# Editing a nanobody against a Streptomyces carrier domain

The starting design is a 120-residue nanobody that meets its target, a carrier domain-containing protein from Streptomyces, with all three CDR loops.

Target sequence: MELTAIVADVLGIAPERVVDSARPGELENWDSVRHVHLIMRLEKQYGVSFDYAEMTRLTSVGDIRSALREKGADTGVARGGETGGRSGGESGAEPAARAENGNV

Starting nanobody: QVQLQESGGGLVQPGGSLRLSCTASESGILILNMGWYRQISGKERELVARIDYLTGDTDYSDSVKGRFTITRDNTKNTVYLQMNSLKRGDTAVYYCNADYILTGREKNIWGQGTQVTVSS

In silico complex, binder last:
């Protein structure tokens, strides 16, 4: 299950609303409790762990994607992505979505 | 062990102000949200104000909106409640409450309470 789908499921929103620039407090119901639940779900899904300092620094979907990638997880490209490990930014040959879409 | 340290209560005249503070004293926890509840004599404990530690979003009971302000210190596990335009009906024991994570588990803790008395 890709990152976008997990975020949408935890927050109870449509996956199309999950863009890499999205932050807690901007998307519906993304408060501190849901943030921790999201991180715990990601730890299980990708077999990684986050300490509390990391959790508080993950302040956007893009931050989460970058952190997961740094831990060796294949999160795909922004949405519908299939190319893990490359942080996105692939030109031309990928679907229209761009990987590594930080806060834009 | 996690403890909440409350301060700032006391006696004040109607129309006066007080500032409460509450600090969660412990390393190794992640605060999710903190706030204040009060118990007016003869009544059930009720929400006064609460703040989400990540977003800064606040929630106030209708009875204190416009008079009370909750803030947080992002560098400590501390919240403050500024209480202005105090009324006799604000007399109560005020309790700090925090939701937090310790060792991957969500937990909740109450302070011991501090008395606020509004009287002339």
């Amino acid at each position: 299950m890709e990152l976008t789908a997990i975020v949408a499921d935890v927050l109870g929103i449509a996956p199309e609303r999950v863009v890499d620039s999205a932050r807690p407090g901007e998307l519906e119901n993304w408060d501190s409790v849901r943030h921790v639940h999201l991180i715990m779900r990601l730890e299980k899904q990708y077999g990684v762990s986050f300490d509390y300092a990391e959790m508080t620094r993950l302040t956007s979907v893009g931050d989460i994607r970058s952190a997961l990638r740094e831990k060796g997880a294949d999160t795909g490209v922004a949405r519908g992505g299939e190319t893990g490990g490359r942080s996105g930014g692939e030109s031309g040959a990928e679907p229209a979505a761009r990987a590594e879409n930080g806060n834009v | 062990q996690v403890q909440l340290q409350e301060s700032g209560g006391g006696l004040v005249q109607p129309g006066g102000s007080l500032r409460l503070s509450c600090t969660a004293s412990e390393s190794g926890i992640l605060i999710l949200n903190m706030g204040w509840y009060r118990q007016i004599s003869g009544k059930e404990r009720e929400l006064v104000a609460r703040i989400d530690y990540l977003t800064g979003d606040t929630d106030y009971s209708d009875s204190v909106k416009g008079r009370f302000t909750i803030t947080r210190d992002n560098t400590k596990n501390t919240v403050y409640l500024q209480m202005n335009s105090l009324k006799r009906g604000d007399t109560a024991v005020y309790y700090c409450n925090a939701d937090y994570i310790l060792t991957g588990r969500e937990k909740n803790i109450w302070g011991q309470g501090t008395q606020v008395t509004v009287s002339s």

Numbering runs sequentially along each chain, without an antibody scheme. The structures and effects described here are a model's predictions and have not been checked by experiment.

In CDR1, binder L30 rests on target Y52, and binder L32 lies across target S32, V33 and V36. In CDR2, binder D52 hydrogen-bonds to target S32, while binder L54 and T55 cover the area around target P24. In CDR3, binder I101 sits against target V36, M40 and Y52, and binder E106 hydrogen-bonds to target H37.

Every edit is to the binder, and each step is compared with the parent sequence, the best design so far.

## Around target S32 and V33

What does D52S + L102W, in CDR2 and CDR3, do to the starting design?

It is predicted to bind far more weakly, and no reliable pose emerges. Binder D52 sits near the like-charged target D31, but it also hydrogen-bonds to the side chain and backbone of target S32, which a shorter serine may not reach. Tryptophan adds bulk where binder L102 only grazes target Y52. Either edit could be responsible.

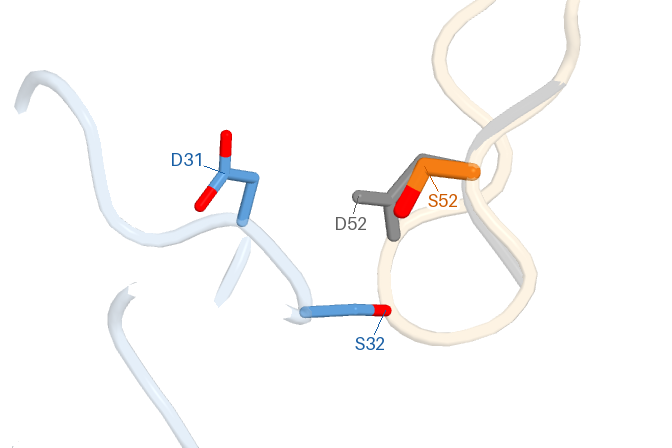
D52S beside target D31 and S32, with the variant laid onto the earlier pose, the old side chain gray, the new one orange and target residues blue. Each close-up shows one of several predicted models, with close polar atoms joined by dashes; the discussion ignores those that don't recur across predictions.

How does L32S + E106M fare?

Predicted affinity decreases sharply, and the binder's placement becomes uncertain. Serine has little of the nonpolar surface that binder L32 presents to target V33 and V36, and methionine cannot replace the glutamate's hydrogen bond to target H37. The two effects cannot be separated.

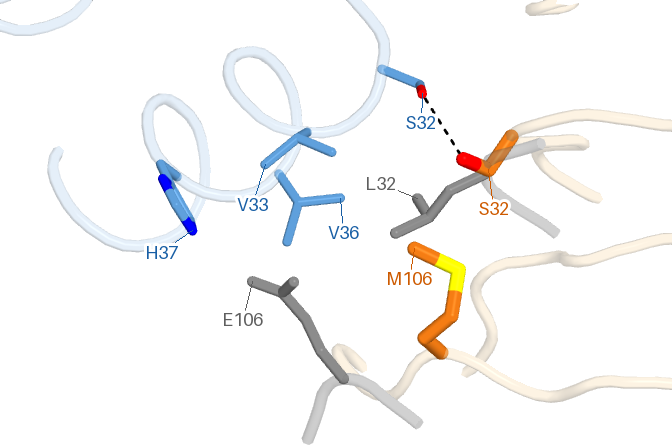
L32S + E106M with target S32, V33, V36 and H37.

What about L32I + N33V, side by side in CDR1?

This pair is predicted to impair binding severely, again without a dependable pose. Isoleucine is as hydrophobic as leucine but branches nearer the backbone, so shape may matter here. Binder N33 makes only marginal contact with target V33, though valine could alter the loop itself.

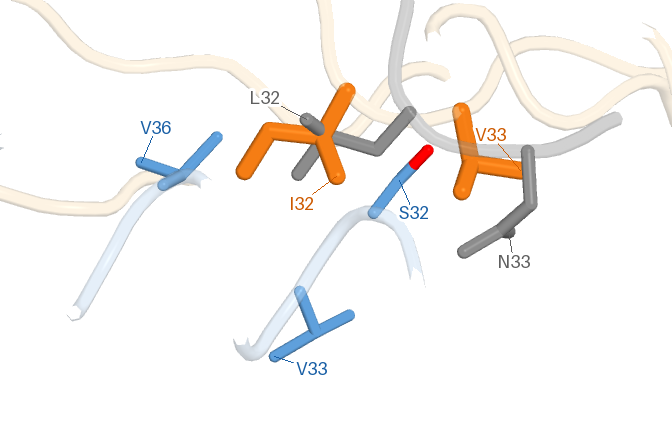
L32I + N33V with target S32, V33 and V36.

What follows from L32K + E106T?

The variant is predicted to bind much worse, with no trustworthy pose to inspect. Lysine would bring a charge toward the target's valines, and threonine may be too short to bond with target H37. The starting design remains the parent sequence.

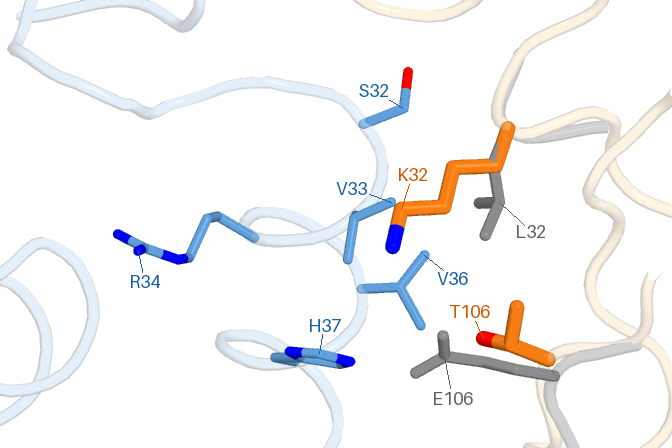
L32K + E106T, laid onto the earlier pose, with target S32, V33, R34, V36 and H37.

## CDR3 and the face around target M40

What happens when G104R gives a CDR3 glycine a long, charged side chain?

The edit is predicted to stabilize the complex. The glycine offers only a backbone hydrogen bond to target Y52. Arginine lies along target M40 and M55, forms a salt bridge with target E43 and hydrogen-bonds to the backbone of target F50. Its nonpolar stem and positive tip both find partners, which probably explains the gain. G104R enters the parent sequence.

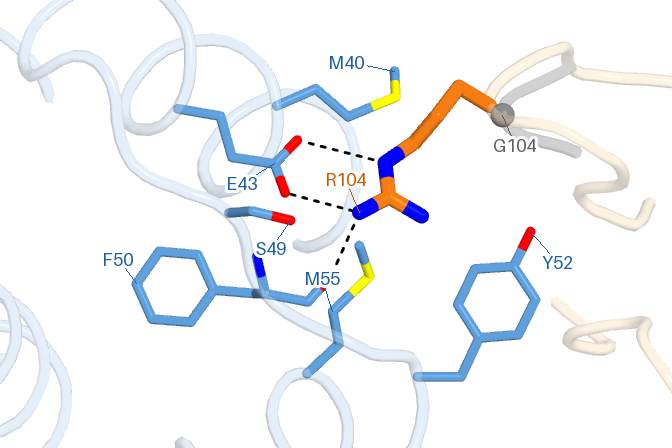
G104R with target M40, E43, S49, F50, Y52 and M55.

What does I101K do in the same loop?

Predicted affinity decreases steeply. Isoleucine contacts target V36 and Y52, whereas lysine contacts V36 and M40. Binder R104 also loses its hold on target M40 and F50, and binder E106 stops packing against target H37. A charge on this hydrophobic patch appears to unsettle the surrounding loop.

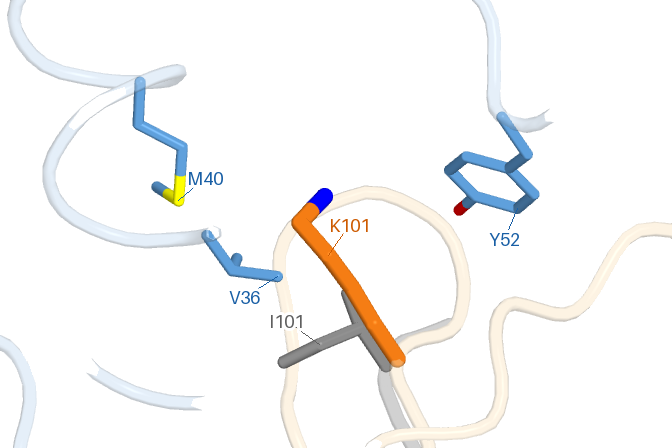
I101K with target V36, M40 and Y52, the old binder laid onto the new pose.

And I101L + L102R?

This variant is predicted to bind more tightly. Leucine keeps the contacts with target V36 and Y52 and also reaches M40, while binder R102, like the leucine it replaces, only brushes target Y52. The contacts point toward L101, but neither edit is tested alone. Both are carried forward.

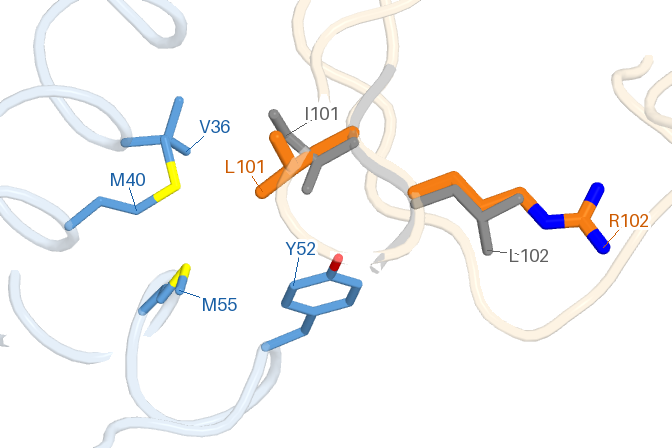
I101L + L102R with target V36, M40, Y52 and M55.

## Across the three loops

What is the effect of L32Y alone?

It is predicted to destabilize the complex greatly. Tyrosine keeps leucine's contacts with target S32, V33 and V36, including the backbone hydrogen bond. The changes lie elsewhere: the backbones of binder L54 and T103 lose their bonds to target S32 and Y52, respectively, although binder R104 and E106 gain some packing. The ring may fit only by displacing neighboring loops.

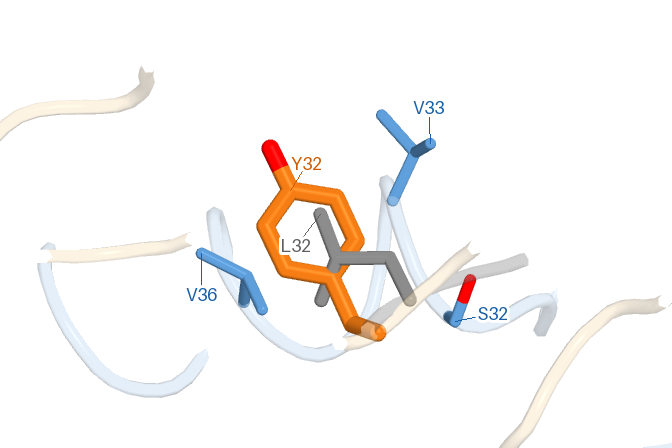
L32Y with target S32, V33 and V36.

How does R104K + E106A compare with the parent sequence?

Predicted affinity is essentially unchanged. Lysine preserves the salt bridge to target E43, the bond to the F50 backbone and the packing on M40 and M55. Alanine all but lets go of target H37, while binder L30 gains target T56. This suggests that either long, positive residue serves at binder 104 and that the glutamate is dispensable, though opposing effects could cancel. Neither edit is kept.

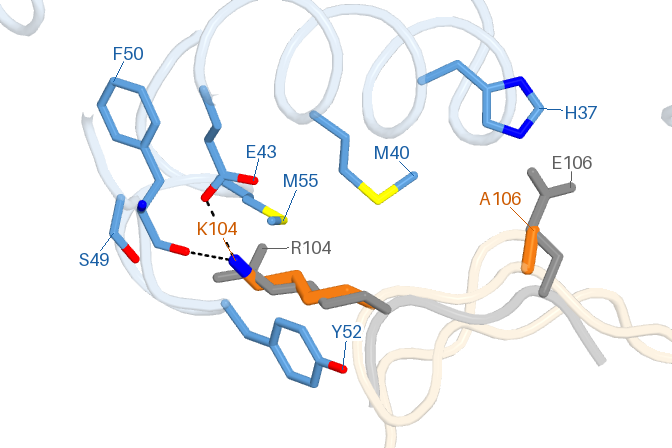
R104K + E106A with target H37, M40, E43, S49, F50, Y52 and M55.

What does T55P do to CDR2?

The variant is predicted to bind worse, and its pose shifts. Threonine lies against target P24 and G25; proline keeps P24 but trades G25 for D31. Proline restricts the backbone and lacks an amide hydrogen, so it may reshape the turn.

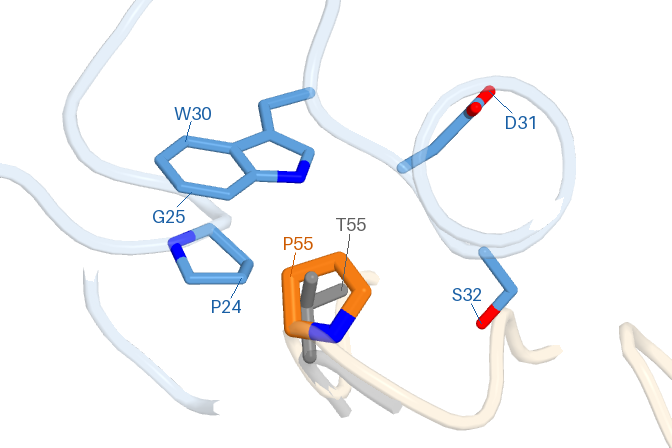
T55P with target P24, G25, W30, D31 and S32.

What comes of L54N + L101N, two swaps of leucine for a polar amide?

They are predicted to impair binding heavily. Binder N54 stays on target P24 and S32 but loses H35. Binder N101 gains a hydrogen bond to target Y52 while giving up V36 and M40. The new bond seems a poor exchange for nonpolar packing, though each edit's share is unknown.

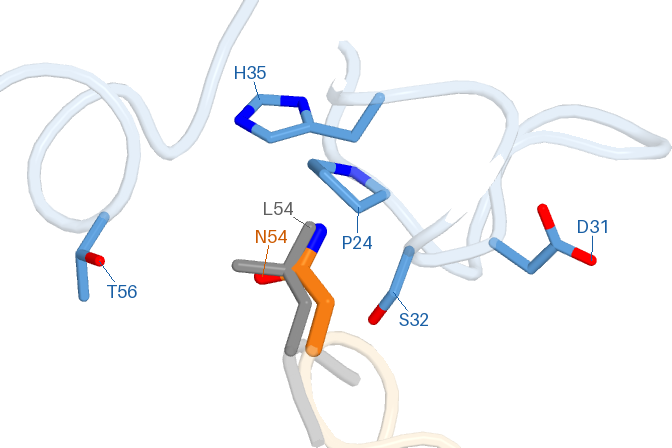
L54N with target P24, D31, S32, H35 and T56.

How does the complex respond to Y53F + E106I?

Predicted affinity increases. Binder Y53 only skims target S32, and phenylalanine makes no lasting contact. Isoleucine gives up the hydrogen bond to target H37 but packs against both H37 and V36, plausibly extending the hydrophobic interface.

Other contacts rearrange too. Binder L30 gains target T56, and the L101 backbone bonds to target Y52, while binder L54 and T103 lose backbone bonds and binder D52 stops packing against target D31. The credit belongs to the pair, and both edits join the parent sequence.

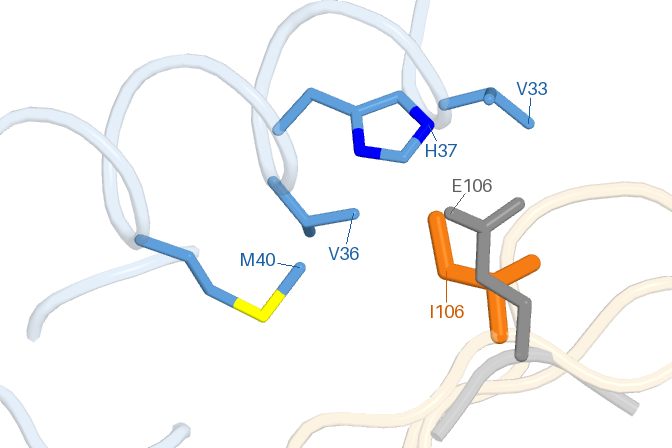
E106I with target V33, V36, H37 and M40.

## CDR2 and its neighbors

What results from D52Q + T103V?

The design is predicted to bind more weakly. Glutamine removes the like-charge pairing with target D31 and still hydrogen-bonds to target S32, but binder T55 loses target G25. Binder 103 remains marginal to target Y52. The longer glutamine may nudge CDR2 out of place, although the contacts give no clear explanation.

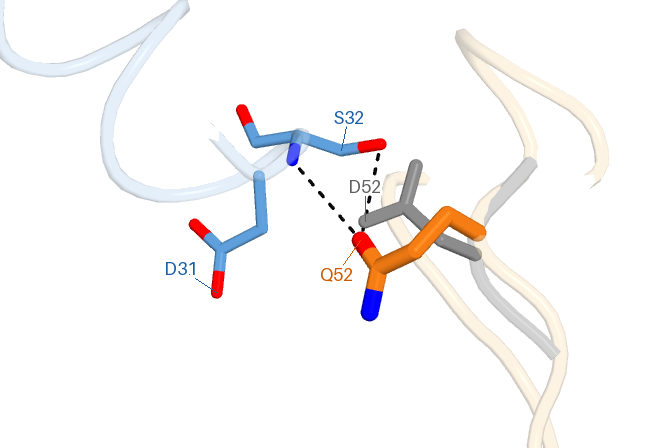
D52Q with target D31 and S32.

And D52G, which removes that side chain altogether?

Predicted affinity decreases markedly. The hydrogen bonds from binder 52 to target S32 vanish, and CDR2 resettles, with binder L54 leaving target P24 and binder T55 leaving G25. This single edit suggests that the aspartate's anchoring outweighs any repulsion from target D31.

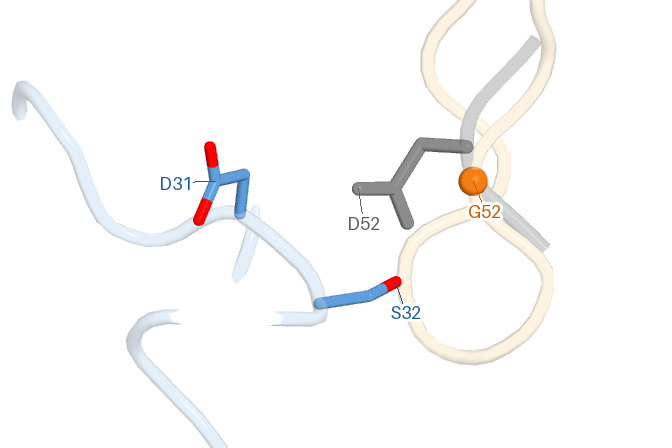
D52G with target D31 and S32.

Where does L32Y + L54I lead?

The pair is predicted to destabilize the complex strongly. Tyrosine keeps the leucine's contacts, isoleucine adds target T56 to P24, S32 and H35, and binder L30 loses T56. These changes explain little, but L32Y alone was already predicted to be very costly, so L54I need not be the cause.

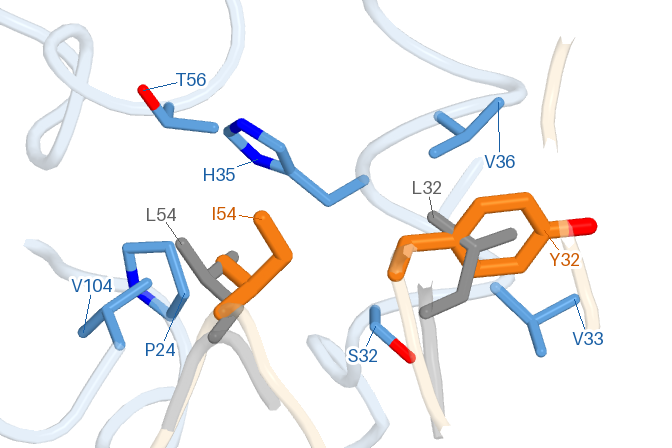
L32Y + L54I with target P24, S32, V33, H35, V36 and T56.

What does T55L + L101F do?

It is predicted to bind far worse. Binder L55 touches target P24 but not G25. Binder F101 covers target V36, M40, Y52 and M55 as leucine does, yet loses the backbone hydrogen bond to Y52. The ring may be too bulky for the loop to sit closely, though T55L could contribute as well.

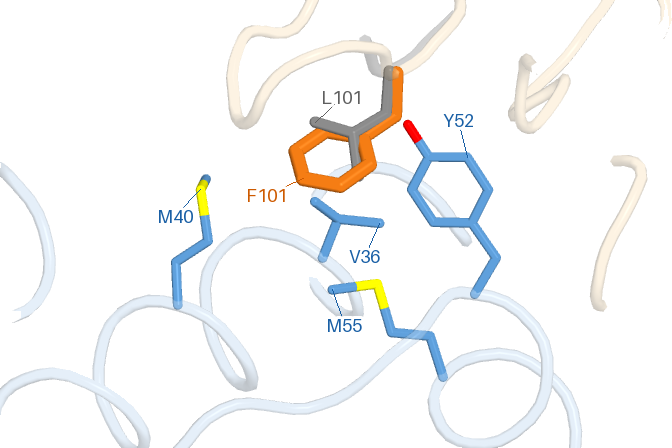
L101F with target V36, M40, Y52 and M55, the old binder laid onto the new pose.

How does L54Y fare by itself?

Tyrosine is predicted to impair binding. It retains target P24, S32 and H35, adds T56, and hydrogen-bonds to H35 and the backbone of L58. The contacts do not account for the result, a reminder that a busier interface need not be a more favorable one.

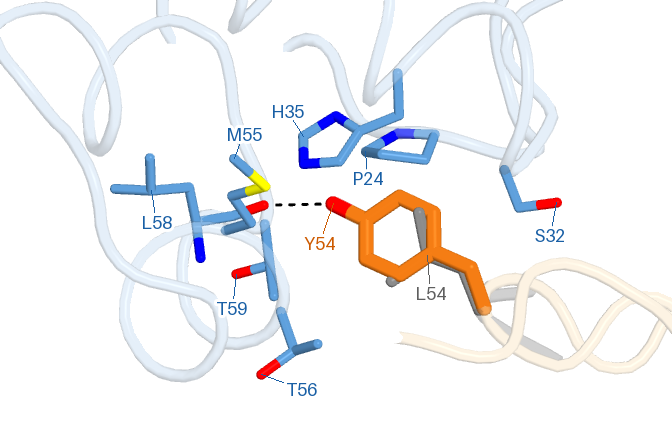
L54Y with target P24, S32, H35, M55, T56, L58 and T59.

What about L30S + L101F, in CDR1 and CDR3?

Predicted affinity decreases. Serine keeps target Y52 but loses T56. Phenylalanine loses both its packing and its backbone bond with target Y52, and binder R104 leaves target M40. That backbone bond disappears in both F101 variants, which hints at poor fit without isolating it.

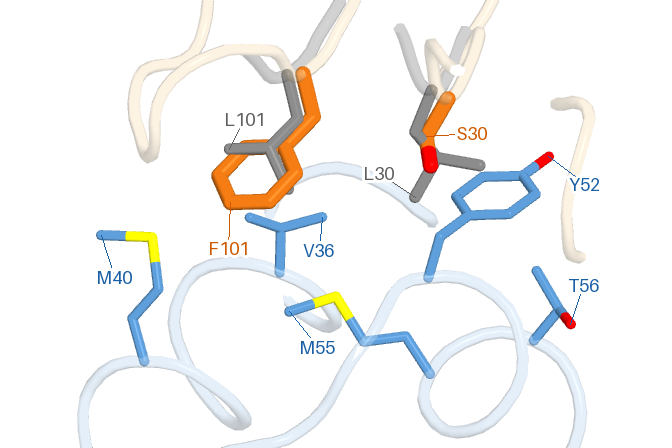
L30S + L101F with target V36, M40, Y52, M55 and T56.

What is the effect of L54F + D57S in CDR2?

The variant is predicted to bind more weakly. Like tyrosine, phenylalanine adds target T56 to the leucine's contacts, while serine loses the aspartate's faint touch on target G25. Binder 54 may accommodate rings poorly, but D57S remains a possible cause.

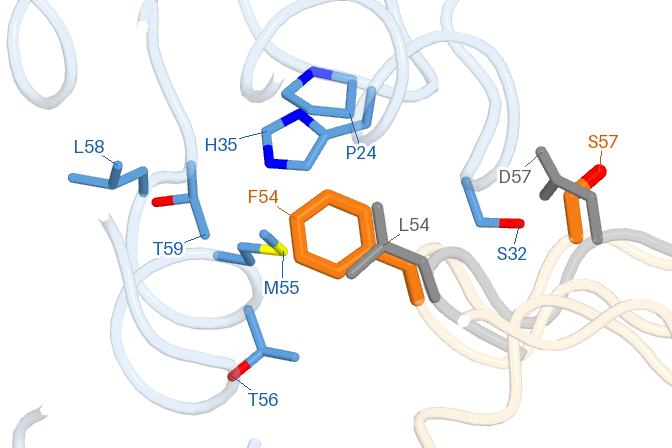
L54F + D57S with target P24, S32, H35, M55, T56, L58 and T59.

## The overall design and what the target favors

The best design carries Y53F + I101L + L102R + G104R + E106I. It is predicted to bind far more tightly than the starting design, with a confidently modelled interface.

Its sequence is: QVQLQESGGGLVQPGGSLRLSCTASESGILILNMGWYRQISGKERELVARIDFLTGDTDYSDSVKGRFTITRDNTKNTVYLQMNSLKRGDTAVYYCNADYLRTRRIKNIWGQGTQVTVSS

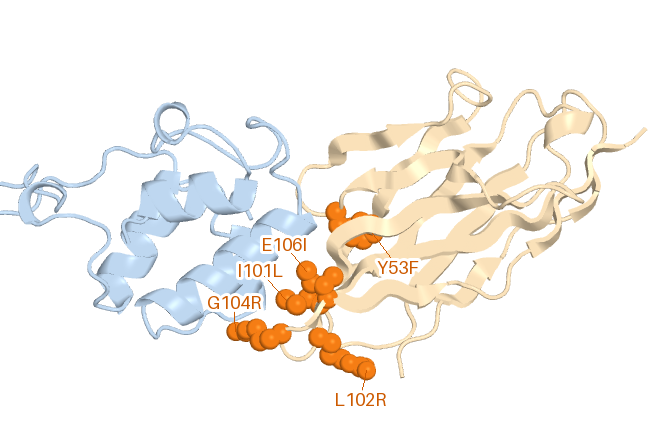
The whole final complex, with the target pale blue, the binder pale orange and side chains that differ from the start as orange spheres.

The predictions favor medium-sized aliphatic side chains over the target's hydrophobic face: binder L101 on target V36, M40, Y52 and M55, binder L32 on target V33 and V36, and binder I106 on target V36 and H37. Binder L30, against target Y52 and T56, and binder L54, against target P24, S32 and H35, flank that core.

They also favor a polar anchor on each side. Binder 104 suits a long, positive side chain that crosses target M40 to reach E43 and the F50 backbone. Binder 52 does best as aspartate, bonded to target S32 despite the nearby D31, with binder T55 resting on target P24 and G25. Binder F53 and R102 make little contact, and their individual value is unknown.

The predictions argue most directly against lysine at binder 101, tyrosine at 32 or 54, glycine at 52 and proline at 55. Paired edits also cast doubt on small polar replacements for the interface leucines and on aromatic rings at binder 54 and 101. Added contacts appear to help most when the neighboring loops can stay seated.